The binder, an antibody Fv, covers a surface formed mostly by strands of a bacterial cold-shock domain (CSD) protein. Exposed phenylalanines lie there among lysines, arginines and a glutamate, with a proline nearby.

Target sequence: MNQGTIKRIFRDKGFGFIAADDGREVFFHRSELIGVEMEALSEGDSLTFEVIKGQKGPQAAKIKKT

Starting design: VH: QVQLQQSGAEVKKPGSSVKVSCKASGGTDSMNVISWVRQAPGQGLEWMGGILPFLDETNYAQKFQGRVTITADESTSTAYMELSSLRSEDTAVYYCAQRNIPGTYSEYWGKGTLVTVSS VL: SYVLTQPPSASGTPGQRVAISCSGSNSNSGGFAAHWYQQLPGAAPKLLIYSNDFRASGVPDRFSGSNSGTSASLAISRLQSEDEADYYCAAKDLSIDVTVFGGGTKVTVL

Here is the predicted structure of the unmutated complex.
Amino acid sequence: MNQGTIKRIFRDKGFGFIAADDGREVFFHRSELIGVEMEALSEGDSLTFEVIKGQKGPQAAKIKKT
Amino acid sequence: QVQLQQSGAEVKKPGSSVKVSCKASGGTDSMNVISWVRQAPGQGLEWMGGILPFLDETNYAQKFQGRVTITADESTSTAYMELSSLRSEDTAVYYCAQRNIPGTYSEYWGKGTLVTVSS
Amino acid sequence: SYVLTQPPSASGTPGQRVAISCSGSNSNSGGFAAHWYQQLPGAAPKLLIYSNDFRASGVPDRFSGSNSGTSASLAISRLQSEDEADYYCAAKDLSIDVTVFGGGTKVTVL
């Protein structure tokens, strides 16, 4: 299970980037959020997630706010 | 795939300005990031700045702040980089590069535009 | 003033493995993700590796990347004469397109 913080949200487009604790920047889409709406997220919020390799490269999945 | 067509080589005098264009074709992704990177003869790559056209948001390397202006015209899929107060050390090949947001990391580079600054 | 440091050169014979290091010099960073570019003589740079270890489309699997947090490495296995080029590491903020390049490493195939 990976951890990181929200680096940036493109709220109108429904996606953002996580600054993962390992130094990576990981894309996320709102469809992978669990238990929280995109509108309730802020830059700097802590998340847990899994990293999967999608067609668009590495993506966060099963994303939960901590 | 995306192709980036850059404007032709230029010879400029010290103190003048240059504006290099970069036209994208073949892509369908509207969330593109355009960056400008230069390379002086025999030297490494130097990032100058970039633009997120869908937000009209620009970021510049500190070294170029105040001398560089990056713009984009989404209707023509063209980005521009203008460098003012040219000096001989600005002689370089100027590349544009395009990548998409979000996550899939695809990146395309123009062939470069030689700008020569000489008296 | 973030700086990425690469060795100026590396060399190998065909079939060997060559590795290129890339170190960050800013003491208040937790780490960085490395992106790697190849520049063949006379050509524009080409993306090889992004986010430490993901190969760009069309890049052979003999190119691989790794990162220990503050030091990244590009490895070229089964070195071929066509790999003779300059290689650059970069740190990027993908959300706003801020980039820092390393100084580059010239790889020579002997």
């Amino acid at each position: 299970m990976n951890q990181g913080t929200i680096k940036r949200i493109f709220r109108d487009k429904g996606f953002g980037f996580i600054a993962a604790d390992d130094g990576r920047e990981v894309f996320f889409h709102r469809s992978e959020l669990i238990g929280v709406e995109m509108e309730a997220l802020s830059e700097g919020d802590s998340l847990t997630f899994e990293v999967i390799k999608g067609q668009k490269g590495p993506q966060a999945a099963k994303i939960k706010k901590t | 795939q995306v192709q980036l067509q850059q404007s032709g080589a230029e010879v400029k005098k010290p103190g003048s300005s240059v504006k290099v264009s970069c036209k994208a074709s073949g892509g369908t992704d509207s969330m593109n990031v355009i960056s400008w990177v230069r390379q002086a003869p025999g030297q490494g790559l130097e990032w100058m700045g970039g633009i997120l056209p869908f937000l009209d948001e620009t970021n510049y390397a500190q070294k170029f702040q105040g001398r560089v202006t990056i713009t984009a015209d989404e209707s023509t899929s063209t980005a521009y980089m203008e460098l003012s107060s040219l000096r001989s050390e600005d002689t370089a090949v100027y590349y544009c590069a395009q990548r998409n947001i979000p996550g899939t990391y695809s990146e395309y580079w123009g062939k470069g535009t030689l700008v020569t600054v000489s008296s | 003033s973030y700086v990425l440091t690469q060795p100026p050169s590396a060399s190998g014979t065909p079939g060997q493995r060559v590795a290129i290091s890339c170190s960050g010099s800013n003491s208040n960073s937790g780490g960085f993700a490395a992106h790697w570019y190849q520049q063949l003589p006379g050509a524009a740079p080409k993306l090889l590796i992004y986010s430490n270890d993901f190969r760009a489309s069309g890049v052979p699997d003999r190119f691989s990347g790794s990162n220990s947090g503050t030091s990244a490495s590009l490895a070229i296995s089964r070195l071929q004469s066509e790999d003779e080029a300059d290689y650059y590491c970069a740190a990027k903020d993908l959300s706003i397109d801020v980039t820092v390049f390393g100084g580059g490493t010239k790889v020579t195939v002997l």

All structures and binding effects described here are computed, not measured. Residues are numbered sequentially along each chain rather than by an antibody convention.

## Trial 1

Problem: Does binding to the target get worse or better with the light-chain A33V variant?

Solution: Worse, by prediction. Ala33 in CDR-L1 rests against target Arg24. With valine no reliable pose emerges, suggesting little room for a branched side chain. Alanine stays.

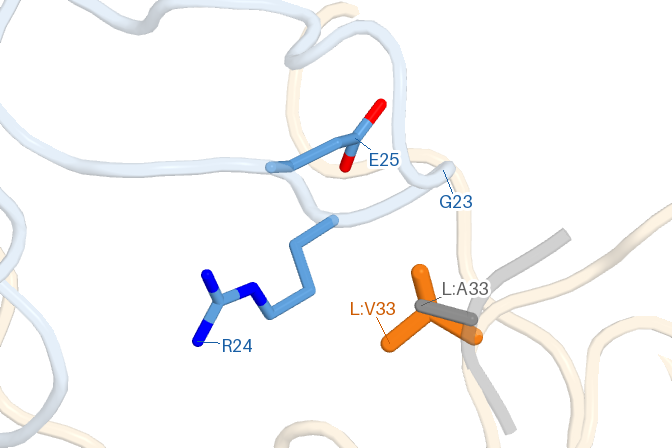
Light-chain A33V near target Gly23, Arg24 and Glu25, with the old side chain gray, the new one orange and target residues blue. Each close-up shows one of several predicted models, with close polar atoms joined by dashes; the text counts only contacts that most of the models share.

## Trial 2

Problem: What would you anticipate from heavy-chain G103L with light-chain G31K?

Solution: A predicted improvement, and both are kept. In CDR-H3, Gly103 only grazes target Phe27 and Lys56, whereas leucine packs against Phe27. In CDR-L1, Gly31 has no lasting contact, while lysine reaches the oppositely charged target Asp22. Either replacement could be responsible.

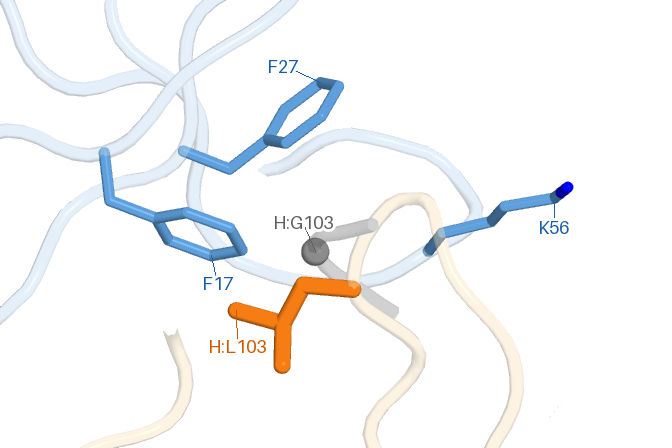
Heavy-chain G103L near target Phe17, Phe27 and Lys56.

## Trial 3

Problem: Evaluate the effect of heavy-chain R99D on affinity.

Solution: Predicted affinity increases, and Asp99 is kept. Neither residue steadily touches the target, but the pose shifts. Light-chain Asp97 gains a salt bridge to target Lys7, heavy-chain Pro102 trades target Phe27 for Phe17, and heavy-chain Met31 leaves target Lys13. The benefit appears to be indirect.

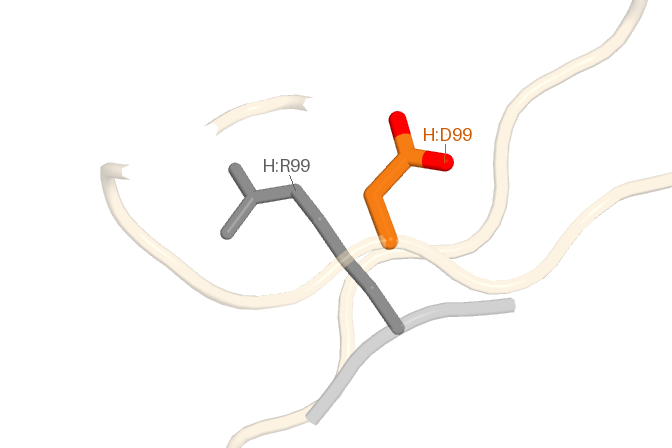
Heavy-chain R99D, with the old binder laid onto the new pose and no target residue close enough to draw.

## Trial 4

Problem: Is binding better or worse with heavy-chain E57T and light-chain D97P?

Solution: Far worse in the model, so neither is kept. Glu57 forms a salt bridge with target Arg8, and Asp97 with target Lys7 and Arg8. The variant has no dependable pose, plausibly because this basic patch loses both acidic partners, though proline may also distort CDR-L3.

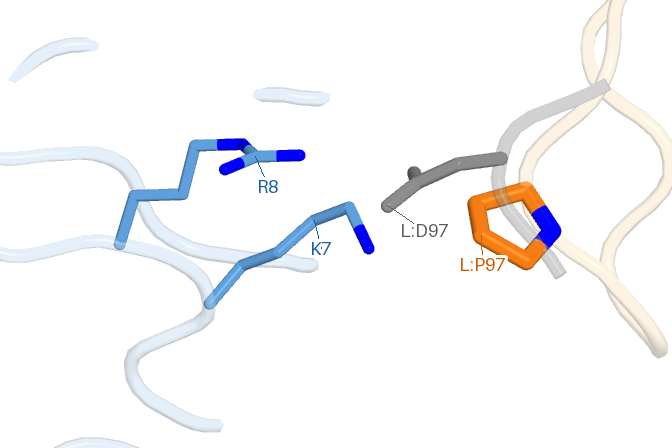
Light-chain D97P, laid onto the earlier design's pose, near target Lys7 and Arg8.

## Trial 5

Problem: If you try light-chain L94R with D97A, what do you expect?

Solution: A large predicted decline, and both are dropped. Leu94 lies against target Lys7, Ala19 and Glu25 and makes a backbone hydrogen bond to Lys7. The variant cannot be placed with confidence. Removing Asp97's salt bridges and adding positive charge beside target Lys7 could each hurt.

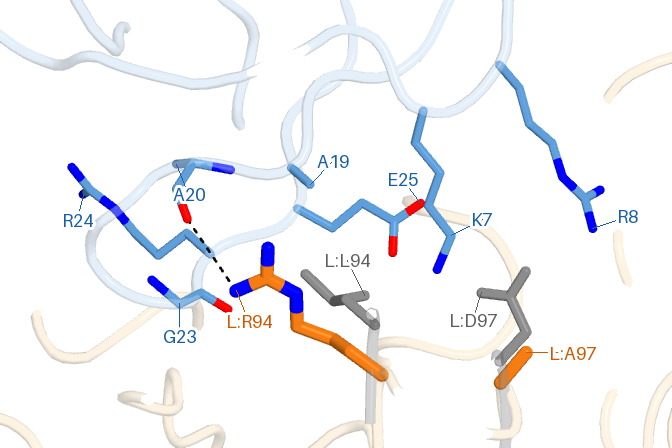
Light-chain L94R and D97A near target Lys7, Arg8, Ala19 and Glu25.

## Trial 6

Problem: Assess how light-chain F54H affects affinity.

Solution: Computed affinity falls sharply. Phe54 in CDR-L2 contacts target Lys53, Gly57 and Pro58, and histidine retains only Lys53. Like charges also approach: light-chain Lys92 nears target Lys7, and light-chain Asp97 nears target Glu25. A polar ring may suit this site poorly, and phenylalanine stays.

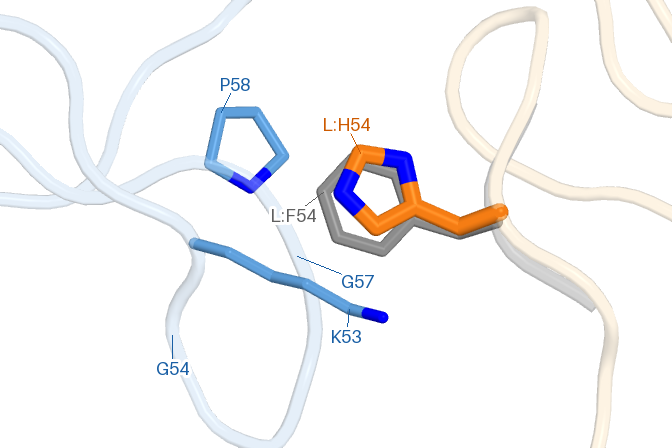
Light-chain F54H near target Lys53, Gly57 and Pro58.

## Trial 7

Problem: Do heavy-chain F54I and light-chain N52D together help or hurt binding?

Solution: They are predicted to hurt greatly, and neither is retained. Phe54 in CDR-H2 touches target Phe10 and Lys13, while isoleucine reaches only Phe10. Light-chain residue 52 skims target Arg24 either way. New contacts from heavy-chain Pro102 to target Phe27 and heavy-chain Leu103 to target Gly57 do not compensate. The lost ring may matter, but its effect is not isolated.

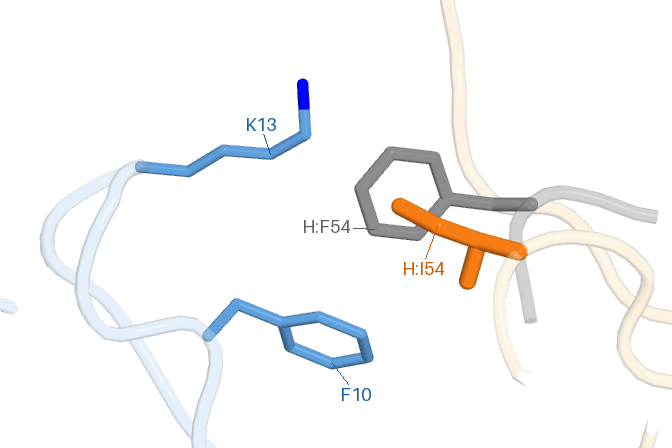
Heavy-chain F54I near target Phe10 and Lys13.

## Trial 8

Problem: What outcome would you anticipate for heavy-chain L52R with light-chain S51D?

Solution: A steep modelled decline, so both are discarded. Leu52 brushes target Arg8 and Ser51 sits against target Pro58, while the variant's pose is uncertain. Arginine might repel Arg8, or aspartate might be costly to bury against proline.

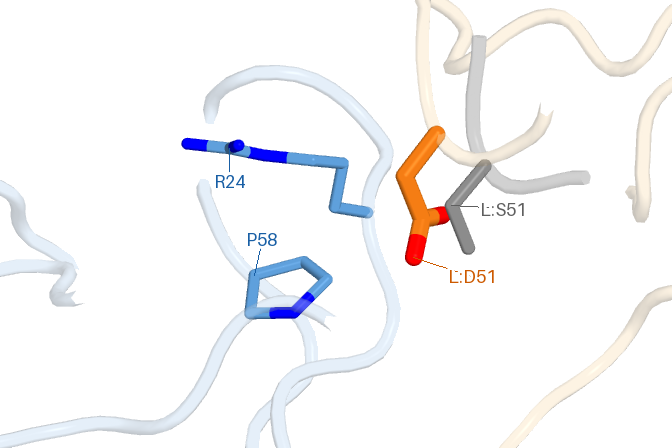
Light-chain S51D near target Arg24 and Pro58.

## Trial 9

Problem: Evaluate heavy-chain T104N for its effect on affinity.

Solution: Predicted affinity decreases, and threonine stays. Thr104 hardly reaches target Glu25, whereas asparagine hydrogen-bonds to it. The contacts do not explain the decline, a reminder that an added hydrogen bond need not be a net gain.

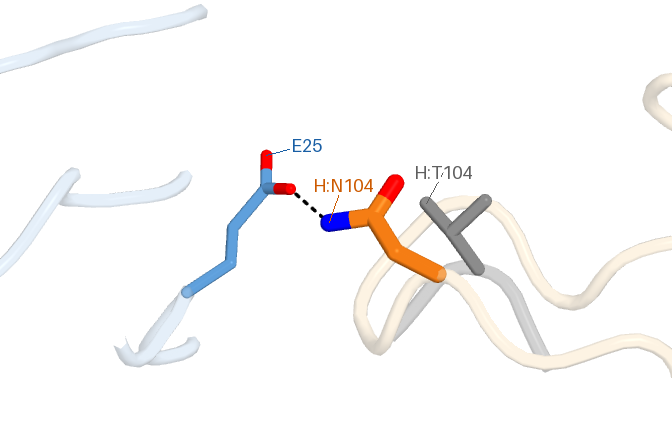
Heavy-chain T104N near target Glu25.

## Trial 10

Problem: Does binding get better or worse with heavy-chain I101L and L103G?

Solution: Better, by prediction, and both enter the best design so far. Residue 101 rests on target Phe17 before and after. Leu103 by now only grazes target Glu25, and the restored glycine makes a backbone hydrogen bond to it. That bond or a better fit of Leu101 could account for the gain.

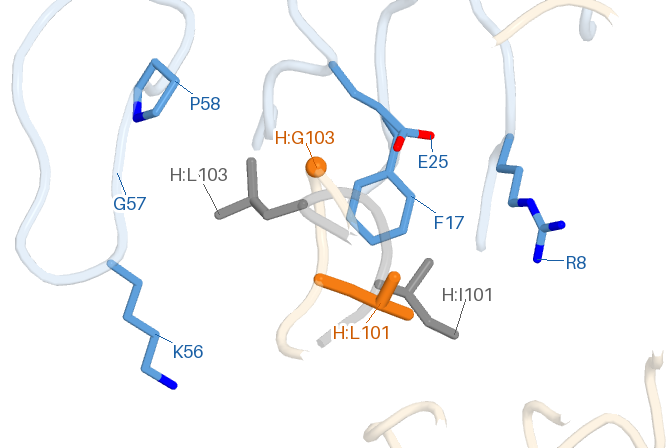
Heavy-chain I101L and L103G near target Arg8, Phe17, Glu25 and Lys56.

## Trial 11

Problem: What do you expect from heavy-chain L101Q with light-chain L94F?

Solution: A computed decline, and neither is kept. Glutamine still meets target Phe17 but is a more polar partner for the ring. Phe94 keeps leucine's packing and adds target Arg24, yet loses the backbone hydrogen bond to target Lys7. Heavy-chain Asn100 and Thr104 gain contact with target Glu25, and heavy-chain Pro102 with target Arg8. However, light-chain Lys92 loses its salt bridge to target Glu25, and light-chain Ser51 leaves target Pro58. The losses seem to outweigh the gains.

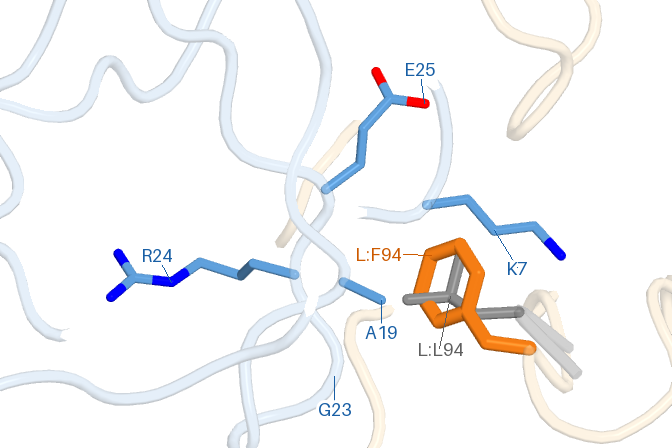
Light-chain L94F near target Lys7, Ala19, Arg24 and Glu25.

## Trial 12

Problem: Judge the effect on affinity of heavy-chain T104H with light-chain N52V.

Solution: Modelled affinity drops greatly, and both are set aside. Histidine, like threonine, scarcely meets target Glu25, while valine presses on target Arg24, which Asn52 only skims. These contacts offer no clear reason for the drop.

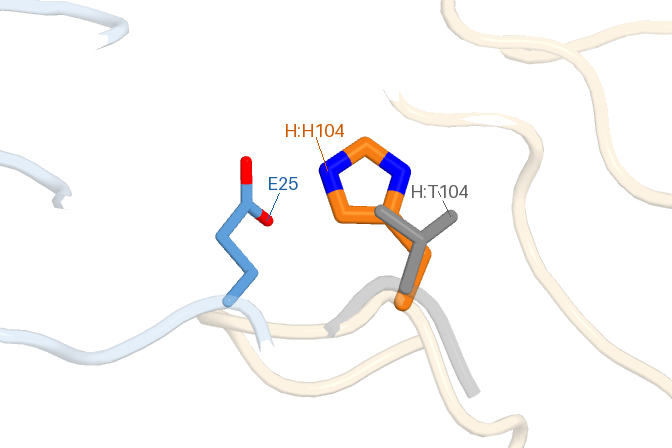
Heavy-chain T104H near target Glu25.

## Trial 13

Problem: Is the light-chain A33N variant a better or worse binder?

Solution: Far worse, as predicted here, so alanine remains. Ala33 lies against target Arg24, and asparagine leaves the pose unresolved. Both a nonpolar and a polar enlargement fare poorly, which points to limited space.

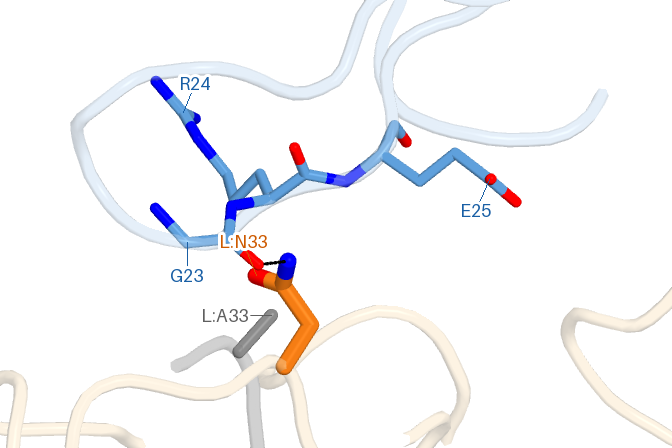
Light-chain A33N near target Gly23, Arg24 and Glu25.

## Trial 14

Problem: If you try heavy-chain G103R, what happens to binding?

Solution: It is expected to decline, and glycine stays. Arginine lies along target Lys56 and hydrogen-bonds to its backbone, but gives up glycine's bond to target Glu25. Glu25 gains heavy-chain Thr104 while losing heavy-chain Pro102 and the salt bridge from light-chain Lys92. Lys92 now approaches target Lys7, which loses its hydrogen bond with light-chain Leu94. Disturbing this network probably costs more than the new contact returns.

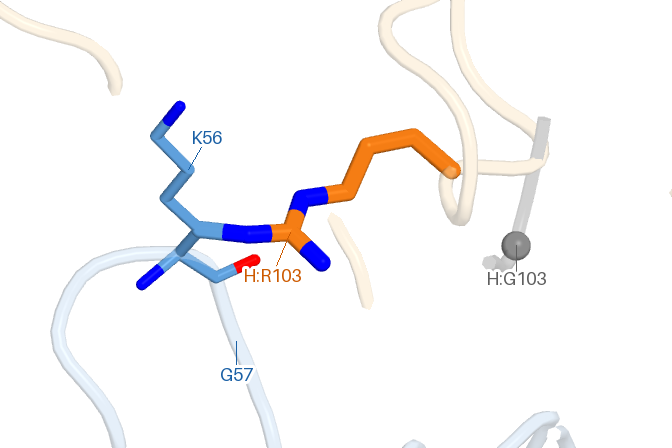
Heavy-chain G103R, with the old binder laid onto the new pose, near target Lys56 and Gly57.

## Trial 15

Problem: Evaluate the effect of light-chain F54L on affinity.

Solution: No discernible effect is predicted, and phenylalanine is retained. Leucine keeps target Lys53 but loses Gly57 and Pro58. Target Lys7 again has light-chain Lys92 nearby and loses its bond with light-chain Leu94. Histidine gives up the same packing and fares far worse, so nonpolar character may matter more here than reaching Gly57 and Pro58.

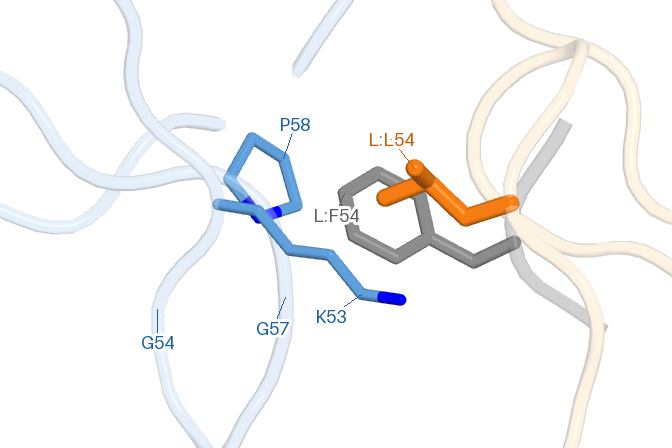
Light-chain F54L near target Lys53, Gly57 and Pro58.

## Trial 16

Problem: Can you tell whether binding gets worse or better with light-chain F32T and N52W?

Solution: Far worse in the model, and neither is kept. Residue 32 remains marginal to target Asp22 and Gly23, while tryptophan turns a glancing contact with target Arg24 into packing on Asp22 and Arg24. Light-chain Ala33 gains a backbone hydrogen bond with target Gly23, and heavy-chain Leu101 and Thr104 reach target Phe10 and Glu25, respectively. Light-chain Lys92, however, loses its salt bridge to target Glu25, which may contribute to the decline.

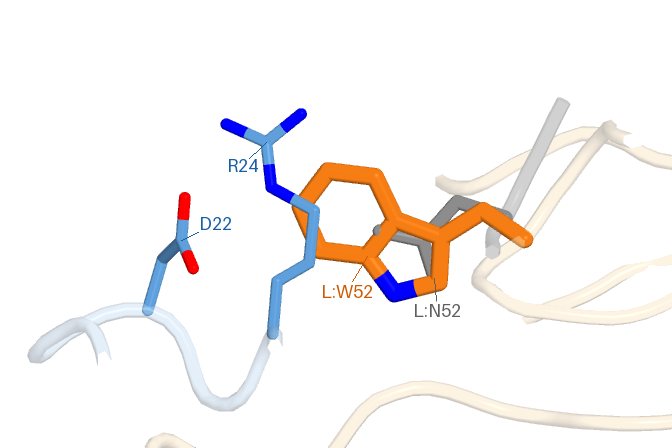
Light-chain N52W near target Asp22 and Arg24.

## What the target wants

The overall best design comes from trial 10 and is predicted to bind far better than the start. It carries heavy-chain R99D and I101L and light-chain G31K, with heavy-chain position 103 back at glycine.

Final design: VH: QVQLQQSGAEVKKPGSSVKVSCKASGGTDSMNVISWVRQAPGQGLEWMGGILPFLDETNYAQKFQGRVTITADESTSTAYMELSSLRSEDTAVYYCAQDNLPGTYSEYWGKGTLVTVSS VL: SYVLTQPPSASGTPGQRVAISCSGSNSNSGKFAAHWYQQLPGAAPKLLIYSNDFRASGVPDRFSGSNSGTSASLAISRLQSEDEADYYCAAKDLSIDVTVFGGGTKVTVL

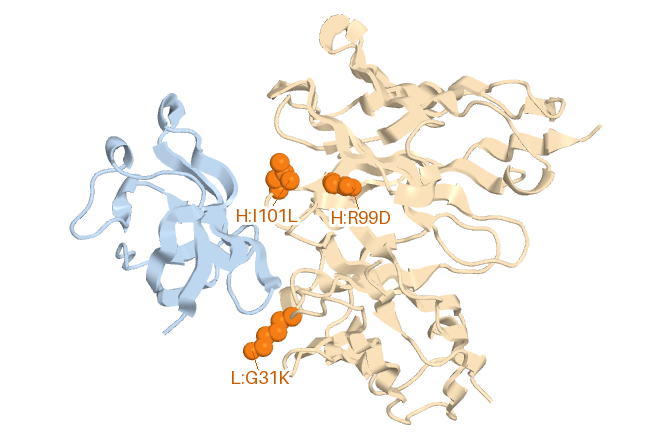
The whole final complex, with the target pale blue, the binder pale orange and side chains that differ from the start as orange spheres.

The predictions favor nonpolar side chains over the target's phenylalanines: heavy-chain Leu55 on target Phe10, heavy-chain Leu101 on target Phe17, and heavy-chain Pro102 on target Phe17 and Phe27. Light-chain position 54 also prefers a nonpolar residue, either phenylalanine or leucine.

Around these, they favor complementary charges. Heavy-chain Glu57 pairs with target Arg8, light-chain Asp97 with target Lys7 and Arg8, and light-chain Lys92 with target Glu25, while light-chain Lys31 lies against target Asp22. Aspartate is preferred to arginine at heavy-chain 99, even without direct contact. Small residues suit light-chain 33 and, in the final pose, heavy-chain 103, where glycine makes a backbone hydrogen bond to the target, as light-chain Leu94 also does.

The predictions disfavor enlarging light-chain Ala33, histidine at light-chain 54, arginine at heavy-chain 103 and asparagine at heavy-chain 104. Replacing light-chain Asn52, Leu94 or Asp97 also looks risky, though that evidence comes only from paired replacements. An added contact is a poor guide to predicted affinity, especially when an existing salt bridge is lost along with it.